The binder covers a face of β-strands, with neighbouring helices and loops, on an alpha-D-phosphohexomutase C-terminal domain-containing protein from Rhabditida. Charged, polar and aromatic side chains share this surface. The binder is an antibody Fv, numbered sequentially along each chain.

Target, possibly one domain of the full protein: MANYLASQNLNMKKQLFNIYNKYGFHLIRNSYWTVPENNVTKKLFNNLRENGKYPVNIDGNNCEEKYVVKHVRDLNTGFDSSQPNNKAILPLSTTSDMITFTLASGSLVTLRASGTEPKIKYYIELQTEPGKTENDLEQVENELNQLENNVVQTLLQPEKYGLISR

Starting Fv: VH: QVQLQESGPGLVKPSETLSLTCTVSGYSSGSGFTWNWIRQPFGKGLEWMGYINSKGNTNFNPSLKNRVTISRDTSKNQFSLKLSSVTAADTAVYYCARMEGMEMYDYWGQGTTVTVSS VL: DIQMTQSPSSLSASVGDRVTITCRASQDVDDNLNWYQQKPGKAPKLLIYYADDLYSGVPSRFSGSGSGTDYTFTISSLQPEDIATYFCQQALLYPLTFGGGTKLEIK

The predicted pose of the binder on its target:
């Protein structure tokens, strides 16, 4: 983010921060971990599903409100807690494991297995409240880093599954 | 199967407001997607205009200088674009598109051409 | 905005040829780069995401590679149905931005 903003001319930088102030920051963090064996991916996703008992937060024992899971969508099982009776309306998918978490903060976290590579990918979009300014940029980036660490430690659990860092 | 279809006037006069609607079938309101408007001037590249998510939060391209509004009607499974104060430069094919939570557009409408002319 | 520069702007090749298209970002996009196919008169279709992952249902003759600012899209053996415009998209920062496209034609 900071390098991107520094590369913009003054008028574009002003327009970007006007958007961030009015609508909030929308920050993206995407990466992956490599799985050591073919069955690890299935074990990891099945553990997250645990008889329909998906994770209720992604901060372990801290129980901070912003990391509380508000909604889960899992089209492999047909579970969608944002829909009536927790039933997905979208077409189900059985080809690749994917689970999407909507946090109480409004942030989105998607875990997706590659169908052809031994990788589990995560996709994070952090959304902040409106009213942020350039002075808040470092704090917002630190919040994104913390969310990524929580996703990795709580959902992927690399030490437990022997995942290999990028 | 998720399908998206744009509708609206194909001709808009300069200085007026362009208004389009995207009807989504095979989907109702749910979390984890964004609903986007993307345009393509003839013979040119694609430009992201903005999105609305399932909570009603919006994000917009700053190049549109606050001329853009995106709203939704969950009862009709629709979301809409308004672009104010149009000029000839706003002549383009307008697409609605779904972004899965991986910053990629997996479903697109077929596109609708809007011409800005007196 | 992160500027996305594609080359070439157009390309003519024979069936069976290996086709290579490049995309350069104005800054490091950390593999957050997608590739789309747009056939004449049609909406774009996602082919490759996260630099090198093949989207579900996409033929294996399509591939992506690269890192940092420089990314490459490859068709290993061109087929007649591959006539289209191809473009990249960075997925690192809003506003999300697209390359100018590469029009691919059969000789």
């Amino acid at each position: 983010m900071a390098n991107y903003l520094a590369s913009q001319n003054l008028n574009m930088k002003k327009q970007l921060f006007n958007i961030y102030n009015k609508y909030g920051f929308h920050l993206i963090r995407n990466s992956y971990w490599t799985v050591p064996e073919n069955n690890v991916t299935k074990k990891l996703f099945n553990n997250l599903r645990e008889n329909g008992k998906y994770p209720v937060n992604i901060d372990g024992n801290n129980c901070e409100e912003k990391y509380v899971v508000k909604h889960v969508r899992d089209l492999n099982t047909g579970f969608d807690s944002s829909q009536p009776n927790n039933k997905a309306i979208l077409p189900l998918s059985t080809t690749s494991d994917m689970i999407t978490f909507t946090l109480a903060s409004g942030s989105l976290v998607t875990l997706r297995a590659s169908g052809t590579e031994p990788k589990i990918k995560y996709y994070i979009e952090l959304q902040t409240e409106p009213g942020k300014t350039e002075n808040d940029l470092e704090q917002v980036e630190n919040e994104l880093n913390q969310l990524e660490n929580n996703v990795v430690q709580t959902l992927l659990q690399p030490e437990k599954y022997g995942l290999i860092s990028r | 199967q998720v399908q998206l279809q744009e509708s609206g006037p194909g001709l808009v006069k300069p200085s007026e407001t362009l208004s389009l609607t995207c009807t989504v079938s095979g989907y109702s309101s749910g979390s984890g997607f964004t609903w986007n408007w993307i345009r393509q001037p003839f013979g040119k590249g694609l430009e992201w205009m903005g999105y609305i998510n399932s909570k009603g939060n919006t994000n917009f391209n700053p190049s549109l200088k606050n001329r853009v509004t995106i709203s939704r009607d969950t009862s009709k499974n629709q979301f809409s674009l308004k672009l104010s104060s149009v000029t000839a430069a706003d002549t383009a094919v307008y697409y609605c598109a779904r972004m899965e939570g991986m910053e990629m557009y997996d479903y697109w409408g077929q596109g609708t051409t809007v011409t800005v002319s007196s | 905005d992160i500027q996305m520069t594609q080359s070439p702007s157009s390309l003519s090749a024979s069936v069976g040829d290996r086709v290579t298209i490049t995309c350069r970002a104005s800054q490091d996009v950390d593999d957050n780069l997608n590739w789309y196919q747009q056939k004449p008169g049609k909406a774009p279709k996602l082919l490759i995401y996260y630099a090198d992952d093949l989207y579900s249902g996409v033929p294996s003759r399509f591939s992506g590679s690269g890192s940092g600012t420089d990314y490459t899209f490859t068709i290993s053996s061109l087929q007649p149905e591959d006539i289209a415009t191809y473009f990249c998209q960075q997925a690192l920062l809003y506003p999300l931005t697209f390359g100018g496209g590469t029009k691919l034609e059969i000789k």

Every structure and effect described here is a model's prediction, untested by experiment. Each design mutates the working design, meaning the best so far, and is compared with it.

## Design 1

Heavy-chain Gly32Ala is predicted to weaken binding severely. The glycine, in CDR-H1, lies lightly against target Arg73, Thr100, Thr102 and Leu108, and with alanine the model finds no reliable binding arrangement. There may be no room for even a methyl group, or the loop may need a backbone shape that favors glycine. The starting Fv remains the working design.

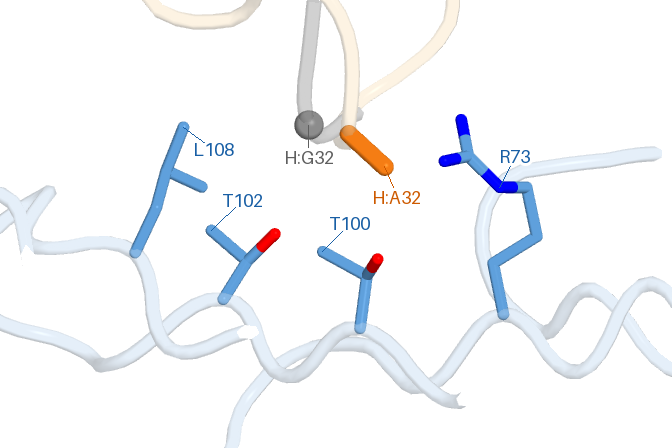
Heavy-chain Gly32Ala beside target Arg73, Thr100, Thr102 and Leu108, with the old side chain in gray, the new in orange and target residues in blue. These views use one predicted model apiece and draw its polar contacts as dashes; the text goes by what most predictions agree on, which may be fewer bonds.

## Design 2

Upon heavy-chain Met102Ile + light-chain Asn32Leu + Leu92Asn, the complex is predicted to form far less readily, and no dependable pose emerges. Heavy-chain Met102 rests against target Thr110, Arg112 and Tyr123, a site that branched isoleucine may fit less well. Light-chain Asn32 gives target Asn30 a hydrogen bond that a leucine side chain cannot, while light-chain Leu92 only grazes target Ile28. The three effects cannot be separated, and all three mutations are dropped.

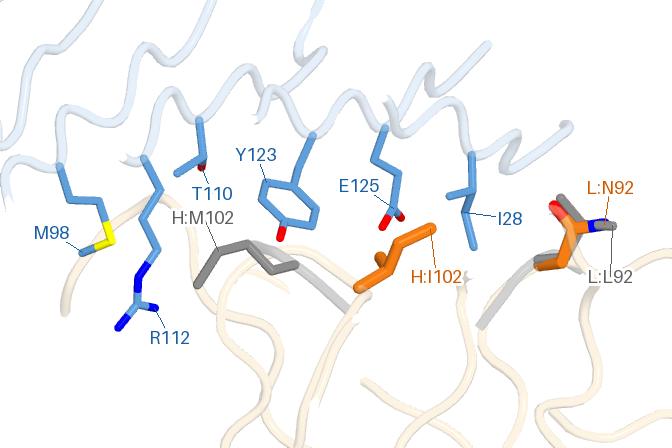
Heavy-chain Met102Ile and light-chain Leu92Asn, overlaid on the earlier pose near target Ile28, Thr110, Arg112 and Tyr123.

## Design 3

Predicted binding after heavy-chain Asn57Ser + light-chain Asp30Leu + Asp31Asn is much weaker, with the Fv's placement uncertain. Both CDR-L1 aspartates form salt bridges with target Arg166, and both replacements are uncharged. Losing that pairing is a plausible cause, although serine also shortens the heavy-chain residue that lies against target Gln127. The working design stands.

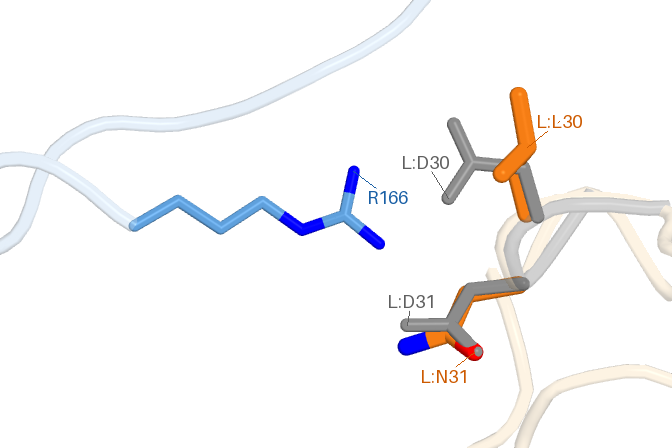
Light-chain Asp30Leu and Asp31Asn, overlaid on the earlier pose beside target Arg166.

## Design 4

Next to the working design, the light-chain Asp31Glu variant is expected to bind about equally well. The longer glutamate gives up the salt bridge, only brushing target Arg166 and Tyr32, and a backbone hydrogen bond from heavy-chain Ser29 to target Gln83 disappears. This salt bridge seems dispensable, at least while the negative charge and neighbouring light-chain Asp30 remain. With nothing gained, aspartate stays.

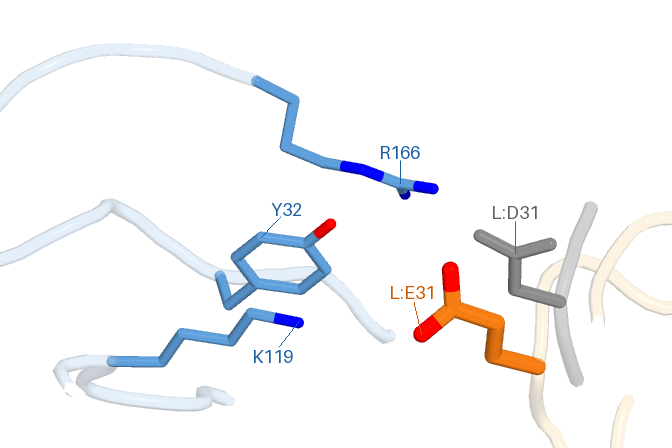
Light-chain Asp31Glu with target Tyr32, Lys119 and Arg166.

## Design 5

If the Fv carries heavy-chain Thr58Val + light-chain Tyr94Gln + Leu96Val, it is predicted to bind far less strongly, without a settled pose. Light-chain Tyr94, in CDR-L3, lies across target His26, Ile28 and Glu125 and hydrogen-bonds to that glutamate. Glutamine is polar too, but lacks the broad ring. Heavy-chain Thr58 and light-chain Leu96 make only glancing contacts, so the tyrosine is the likeliest loss, though it is not tested alone. None is kept.

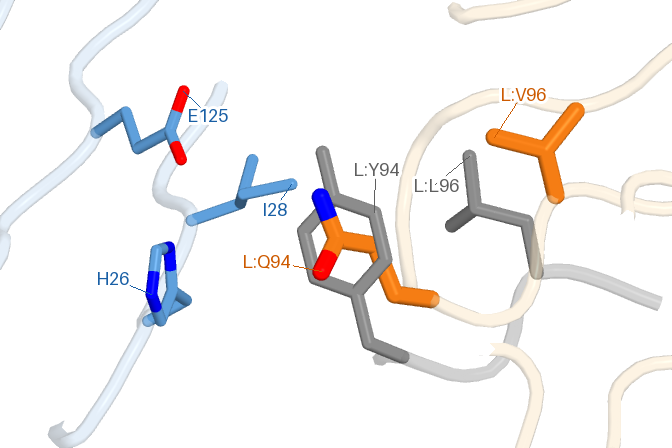
Light-chain Tyr94Gln and Leu96Val near target His26, Ile28 and Glu125.

## Design 6

Light-chain Tyr50Trp sharply weakens predicted binding. This CDR-L2 tyrosine sits against target Asn30, Tyr32 and Lys121 and hydrogen-bonds to the Asn30 backbone. Tryptophan is larger and has no hydroxyl, so it probably suits this partly polar site less well. The variant has no trustworthy pose to confirm that, and tyrosine is retained.

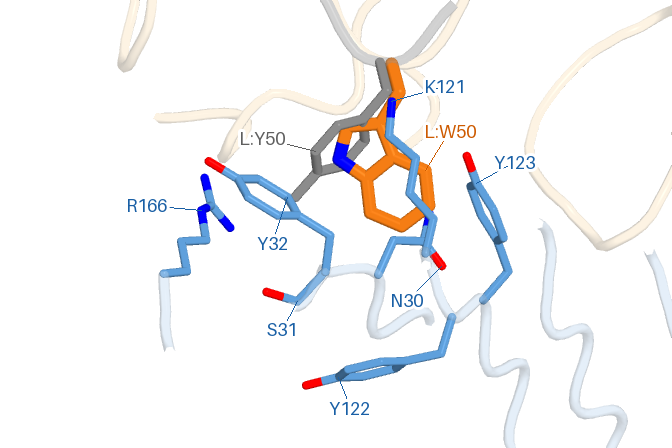
Light-chain Tyr50Trp, overlaid on the earlier pose among target Asn30, Tyr32 and Lys121.

## Design 7

Upon heavy-chain Phe33Met + Thr58Asn + Arg98Met, the modelled complex forms much less readily and its arrangement becomes unreliable. The binder's Phe33 lies against target Arg73, where an aromatic face can suit the flat, charged guanidinium group. Methionine offers no such face. Heavy-chain Thr58 only skims target Tyr23 and His26, and heavy-chain Arg98 only skims target Leu90, but either might support its own loop. The set is discarded.

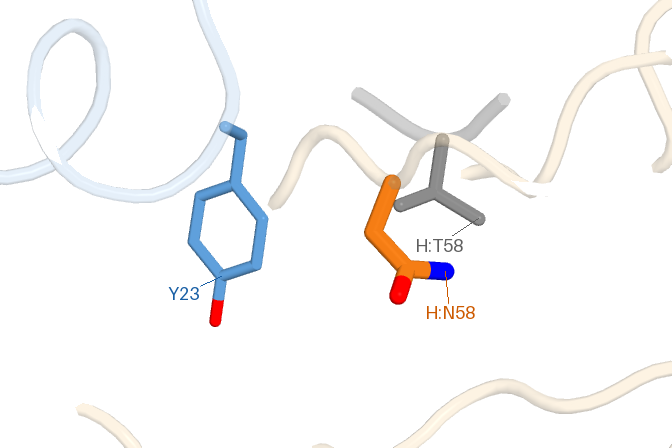
Heavy-chain Thr58Asn beside target Tyr23.

## Design 8

Binding after heavy-chain Ser31Tyr + Phe60Leu + light-chain Tyr94Phe is computed to be far weaker, with no credible pose. Heavy-chain Ser31 nestles against target His71 and Thr102, hydrogen-bonding to Thr102 and, through backbone contacts, to Arg73 and Ser82. Tyrosine could easily crowd this spot. Light-chain Phe94 lacks the hydroxyl for target Glu125, and heavy-chain Leu60 removes a ring from beside target Tyr23. Any of these may contribute, and none carries forward.

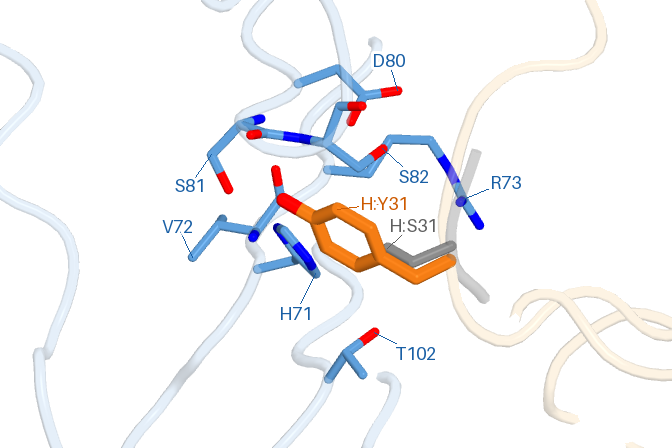
Heavy-chain Ser31Tyr, overlaid on the earlier pose near target His71, Arg73, Ser82 and Thr102.

## Design 9

Compared with the working design, the heavy-chain Glu103Ser variant is predicted to bind better. The CDR-H3 glutamate contacts target Ile28 and hydrogen-bonds to target Asn30, but it also brings a negative charge close to target Glu125. Serine touches Ile28 and Asn30 only lightly. Relief from charge repulsion apparently outweighs the contacts given up. This variant becomes the working design.

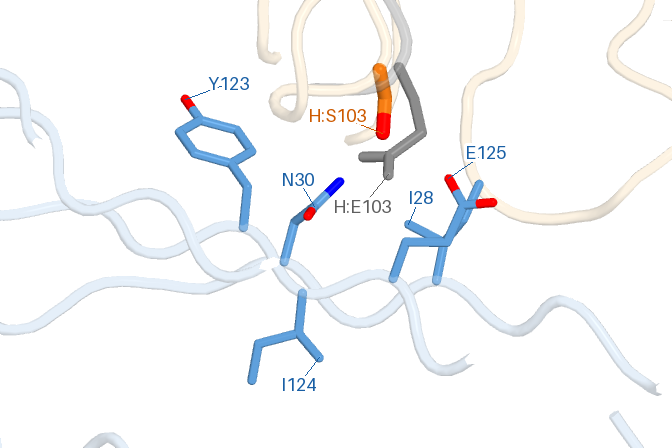
Heavy-chain Glu103Ser with target Ile28, Asn30 and Glu125.

## Design 10

With heavy-chain Ser31Lys + Phe33Gly + light-chain Asp30Lys, the Fv is expected to bind much less strongly, and the model cannot place it with confidence. Lysine brings length and positive charge to the snug heavy-chain site near target Arg73, while glycine removes the ring that lies against that arginine. The light-chain lysine replaces the salt-bridge partner of target Arg166 with a like charge. All three are plausible liabilities, and the working design is unchanged.

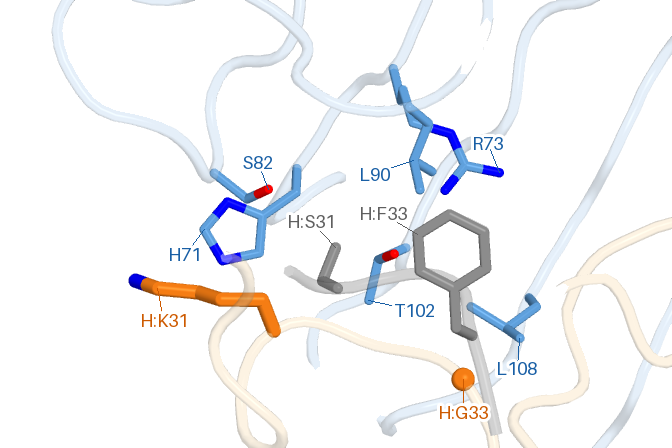
Heavy-chain Ser31Lys and Phe33Gly near target His71, Arg73, Ser82 and Thr102.

## Design 11

Heavy-chain Arg98Glu + light-chain Tyr50Trp + Leu92Gln weakens binding in the prediction. Here the tryptophan does find a place, against target Asn30, Ser31, Lys121 and Tyr122, but it loses the tyrosine's contact with target Tyr32 and its hydrogen bond, which in the working design goes to target Arg166. Heavy-chain Glu98 makes no lasting contact, and light-chain Gln92 grazes target Ile28 as leucine does.

Elsewhere, target Arg112 trades a hydrogen bond with light-chain Tyr49 for a salt bridge with light-chain Asp53. The result agrees with Design 6 in favoring tyrosine, without isolating it, and the mutations are dropped.

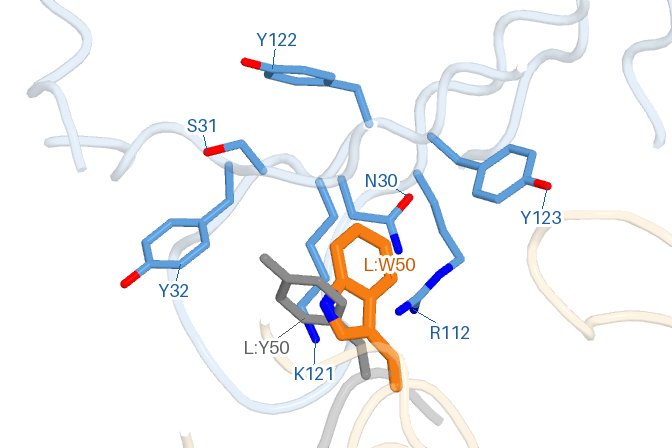
Light-chain Tyr50Trp with target Asn30, Ser31, Tyr32, Lys121 and Tyr122.

## Design 12

Upon heavy-chain Ser28Thr + Asn53Gly + light-chain Tyr94Leu, the complex is expected to form far less readily, and its geometry is uncertain. Heavy-chain Ser28 hydrogen-bonds to target Gln83, which threonine could in principle still do. Glycine, however, removes the heavy-chain amide that bonds to target Gln127, and light-chain Leu94 has neither the ring nor the hydroxyl that meet target Glu125. The cause may be shared, and nothing is kept.

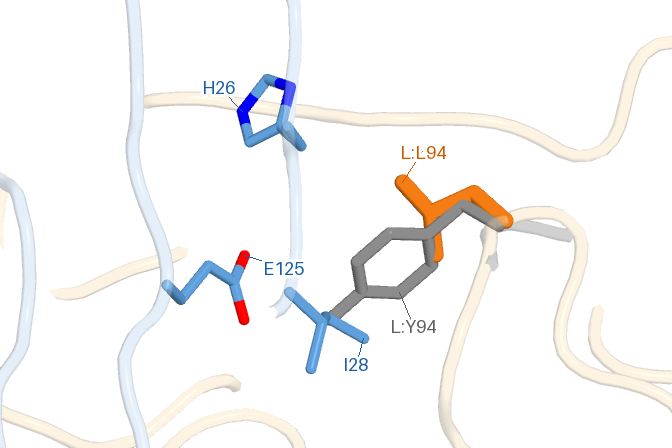
Light-chain Tyr94Leu, overlaid on the earlier pose beside target His26, Ile28 and Glu125.

## Design 13

Modelled binding after heavy-chain Asn59Leu is weaker. The CDR-H2 asparagine lies against target His26. Leucine keeps that contact and reaches target Tyr20, while a salt bridge appears between light-chain Asp52 and target Lys119. These added contacts do not explain the decline. Asparagine stays.

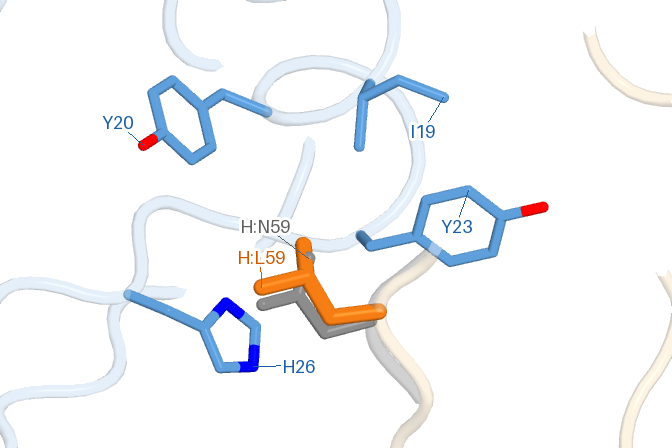
Heavy-chain Asn59Leu with target Ile19, Tyr20, Tyr23 and His26.

## Design 14

Next to the working design, the heavy-chain Gly30Thr + light-chain Asn32Leu + Asp52Glu variant is predicted to bind far worse. Light-chain Leu32 replaces a hydrogen bond to target Asn30 with packing against Asn30 and Tyr123. Light-chain Glu52 loses the aspartate's salt bridge to target Lys121 yet remains near the like charge of target Glu117.

The whole Fv shifts. Heavy-chain Thr30 brushes target His71 instead of Ser82 and Gln83, and neighbouring heavy-chain Ser28 and Ser31 lose contacts with target Gln83 and His71, respectively. The damage appears spread over both chains, and the set is rejected.

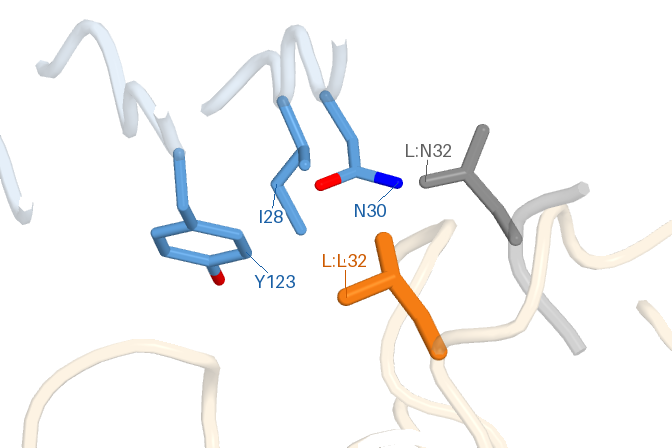
Light-chain Asn32Leu with target Ile28, Asn30 and Tyr123.

## Design 15

If the Fv is given heavy-chain Gly30Asp, it is predicted to bind less strongly. The glycine just touches target Ser82 and Gln83, whereas aspartate finds no stable partner. Adjacent heavy-chain Ser31 loses its backbone hydrogen bond to target Ser82 and its packing against target Thr102. As with threonine in Design 14, a side chain here seems to unsettle the serine next door. Glycine is retained.

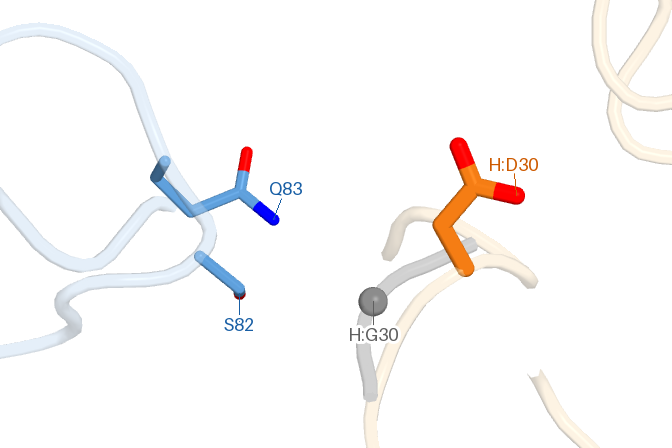
Heavy-chain Gly30Asp beside target Ser82 and Gln83.

## Design 16

Heavy-chain Ser29Arg + Phe60Ile + Glu100Pro improves predicted binding. Heavy-chain Arg29 only brushes target Gln83, as serine does, and heavy-chain Ile60 keeps the contact with target Tyr23. In CDR-H3, proline exchanges the glutamate's salt bridge to target Arg73 and packing against target Met98 for a backbone hydrogen bond to Arg73. It may also stiffen the loop in a useful shape.

Heavy-chain Thr58 now lies against target Tyr23, light-chain Tyr50 bonds to the target Asn30 backbone, and light-chain Asp53 packs against target Lys121. Heavy-chain Ser28 loses a hydrogen bond to target Gln83. No single mutation can be credited, and all three enter the working design.

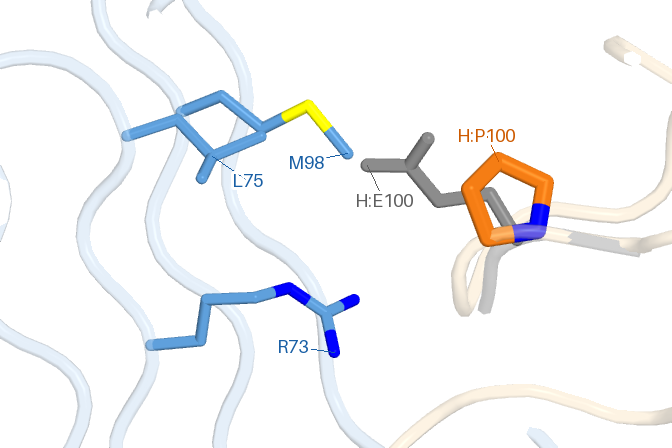
Heavy-chain Glu100Pro with target Arg73, Leu75 and Met98.

## Design 17

Upon heavy-chain Thr58Leu + Asn59Leu + light-chain Tyr49Gln, the complex is predicted to form about as readily. Both leucines rest against target Tyr23, and the one at position 59 keeps target His26. The light-chain framework glutamine still contacts target Arg112 but lacks the tyrosine's hydrogen bond, while light-chain Asp53 gains a salt bridge to that arginine. Since Asn59Leu alone is unfavorable in Design 13, its cost may be offset here or depend on its surroundings. The working design stands.

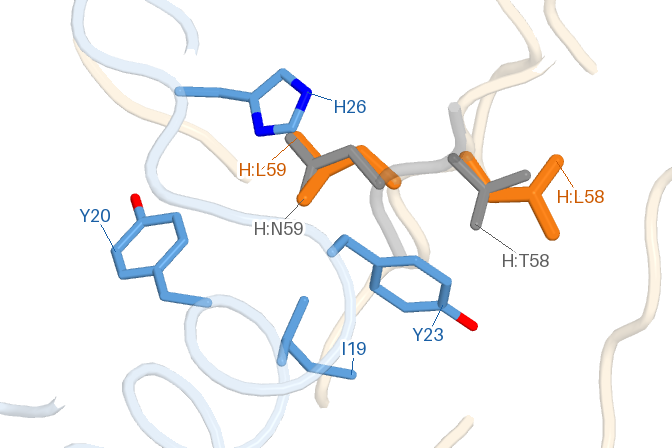
Heavy-chain Thr58Leu and Asn59Leu with target Ile19, Tyr20, Tyr23 and His26.

## What the target wants

The best overall is Design 16, carrying heavy-chain Ser29Arg + Phe60Ile + Glu100Pro + Glu103Ser with the original light chain. It is predicted to bind better than the starting Fv, through a confidently modelled interface.

Its sequence: VH: QVQLQESGPGLVKPSETLSLTCTVSGYSRGSGFTWNWIRQPFGKGLEWMGYINSKGNTNINPSLKNRVTISRDTSKNQFSLKLSSVTAADTAVYYCARMPGMSMYDYWGQGTTVTVSS VL: DIQMTQSPSSLSASVGDRVTITCRASQDVDDNLNWYQQKPGKAPKLLIYYADDLYSGVPSRFSGSGSGTDYTFTISSLQPEDIATYFCQQALLYPLTFGGGTKLEIK

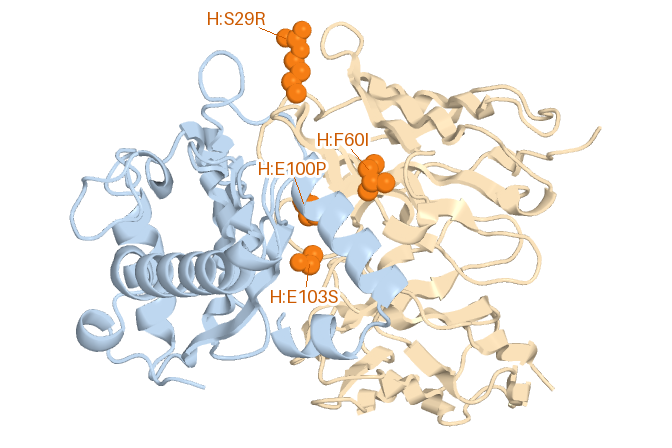
The whole complex, with the target in pale blue, the binder in pale orange and side chains that differ from the start as orange spheres.

The predictions favor a compact CDR-H1 near target His71, Arg73, Ser82 and Thr102. Single mutations support glycine at heavy-chain positions 30 and 32. Combined mutations suggest, less firmly, a small polar residue at 31 and an aromatic ring at 33.

On the strands, they favor a small neutral residue at heavy-chain 103, where serine hydrogen-bonds to target Asn30 in the best design without opposing target Glu125. Heavy-chain Pro100 and Gly101 supply backbone bonds to target Arg73 and Thr110, and flexible heavy-chain Met102 covers target Met98, Thr110, Arg112 and Tyr123. Tyrosine is preferred to tryptophan at light-chain 50. Tyrosine at light-chain 94, and asparagine at light-chain 32 and heavy-chain 53, also look worth keeping for their hydrogen bonds, though they are only changed alongside other residues.

Around the edge, the predictions favor acidic light-chain residues at 30 and 31 facing target Arg166, and aspartate at 52 facing target Lys121. Heavy-chain 60 need not be aromatic to meet target Tyr23. They disfavor added bulk at heavy-chain 30 to 32, negative charge beside target Glu125, and swapping polar contacts for hydrophobic ones merely to touch more of the surface.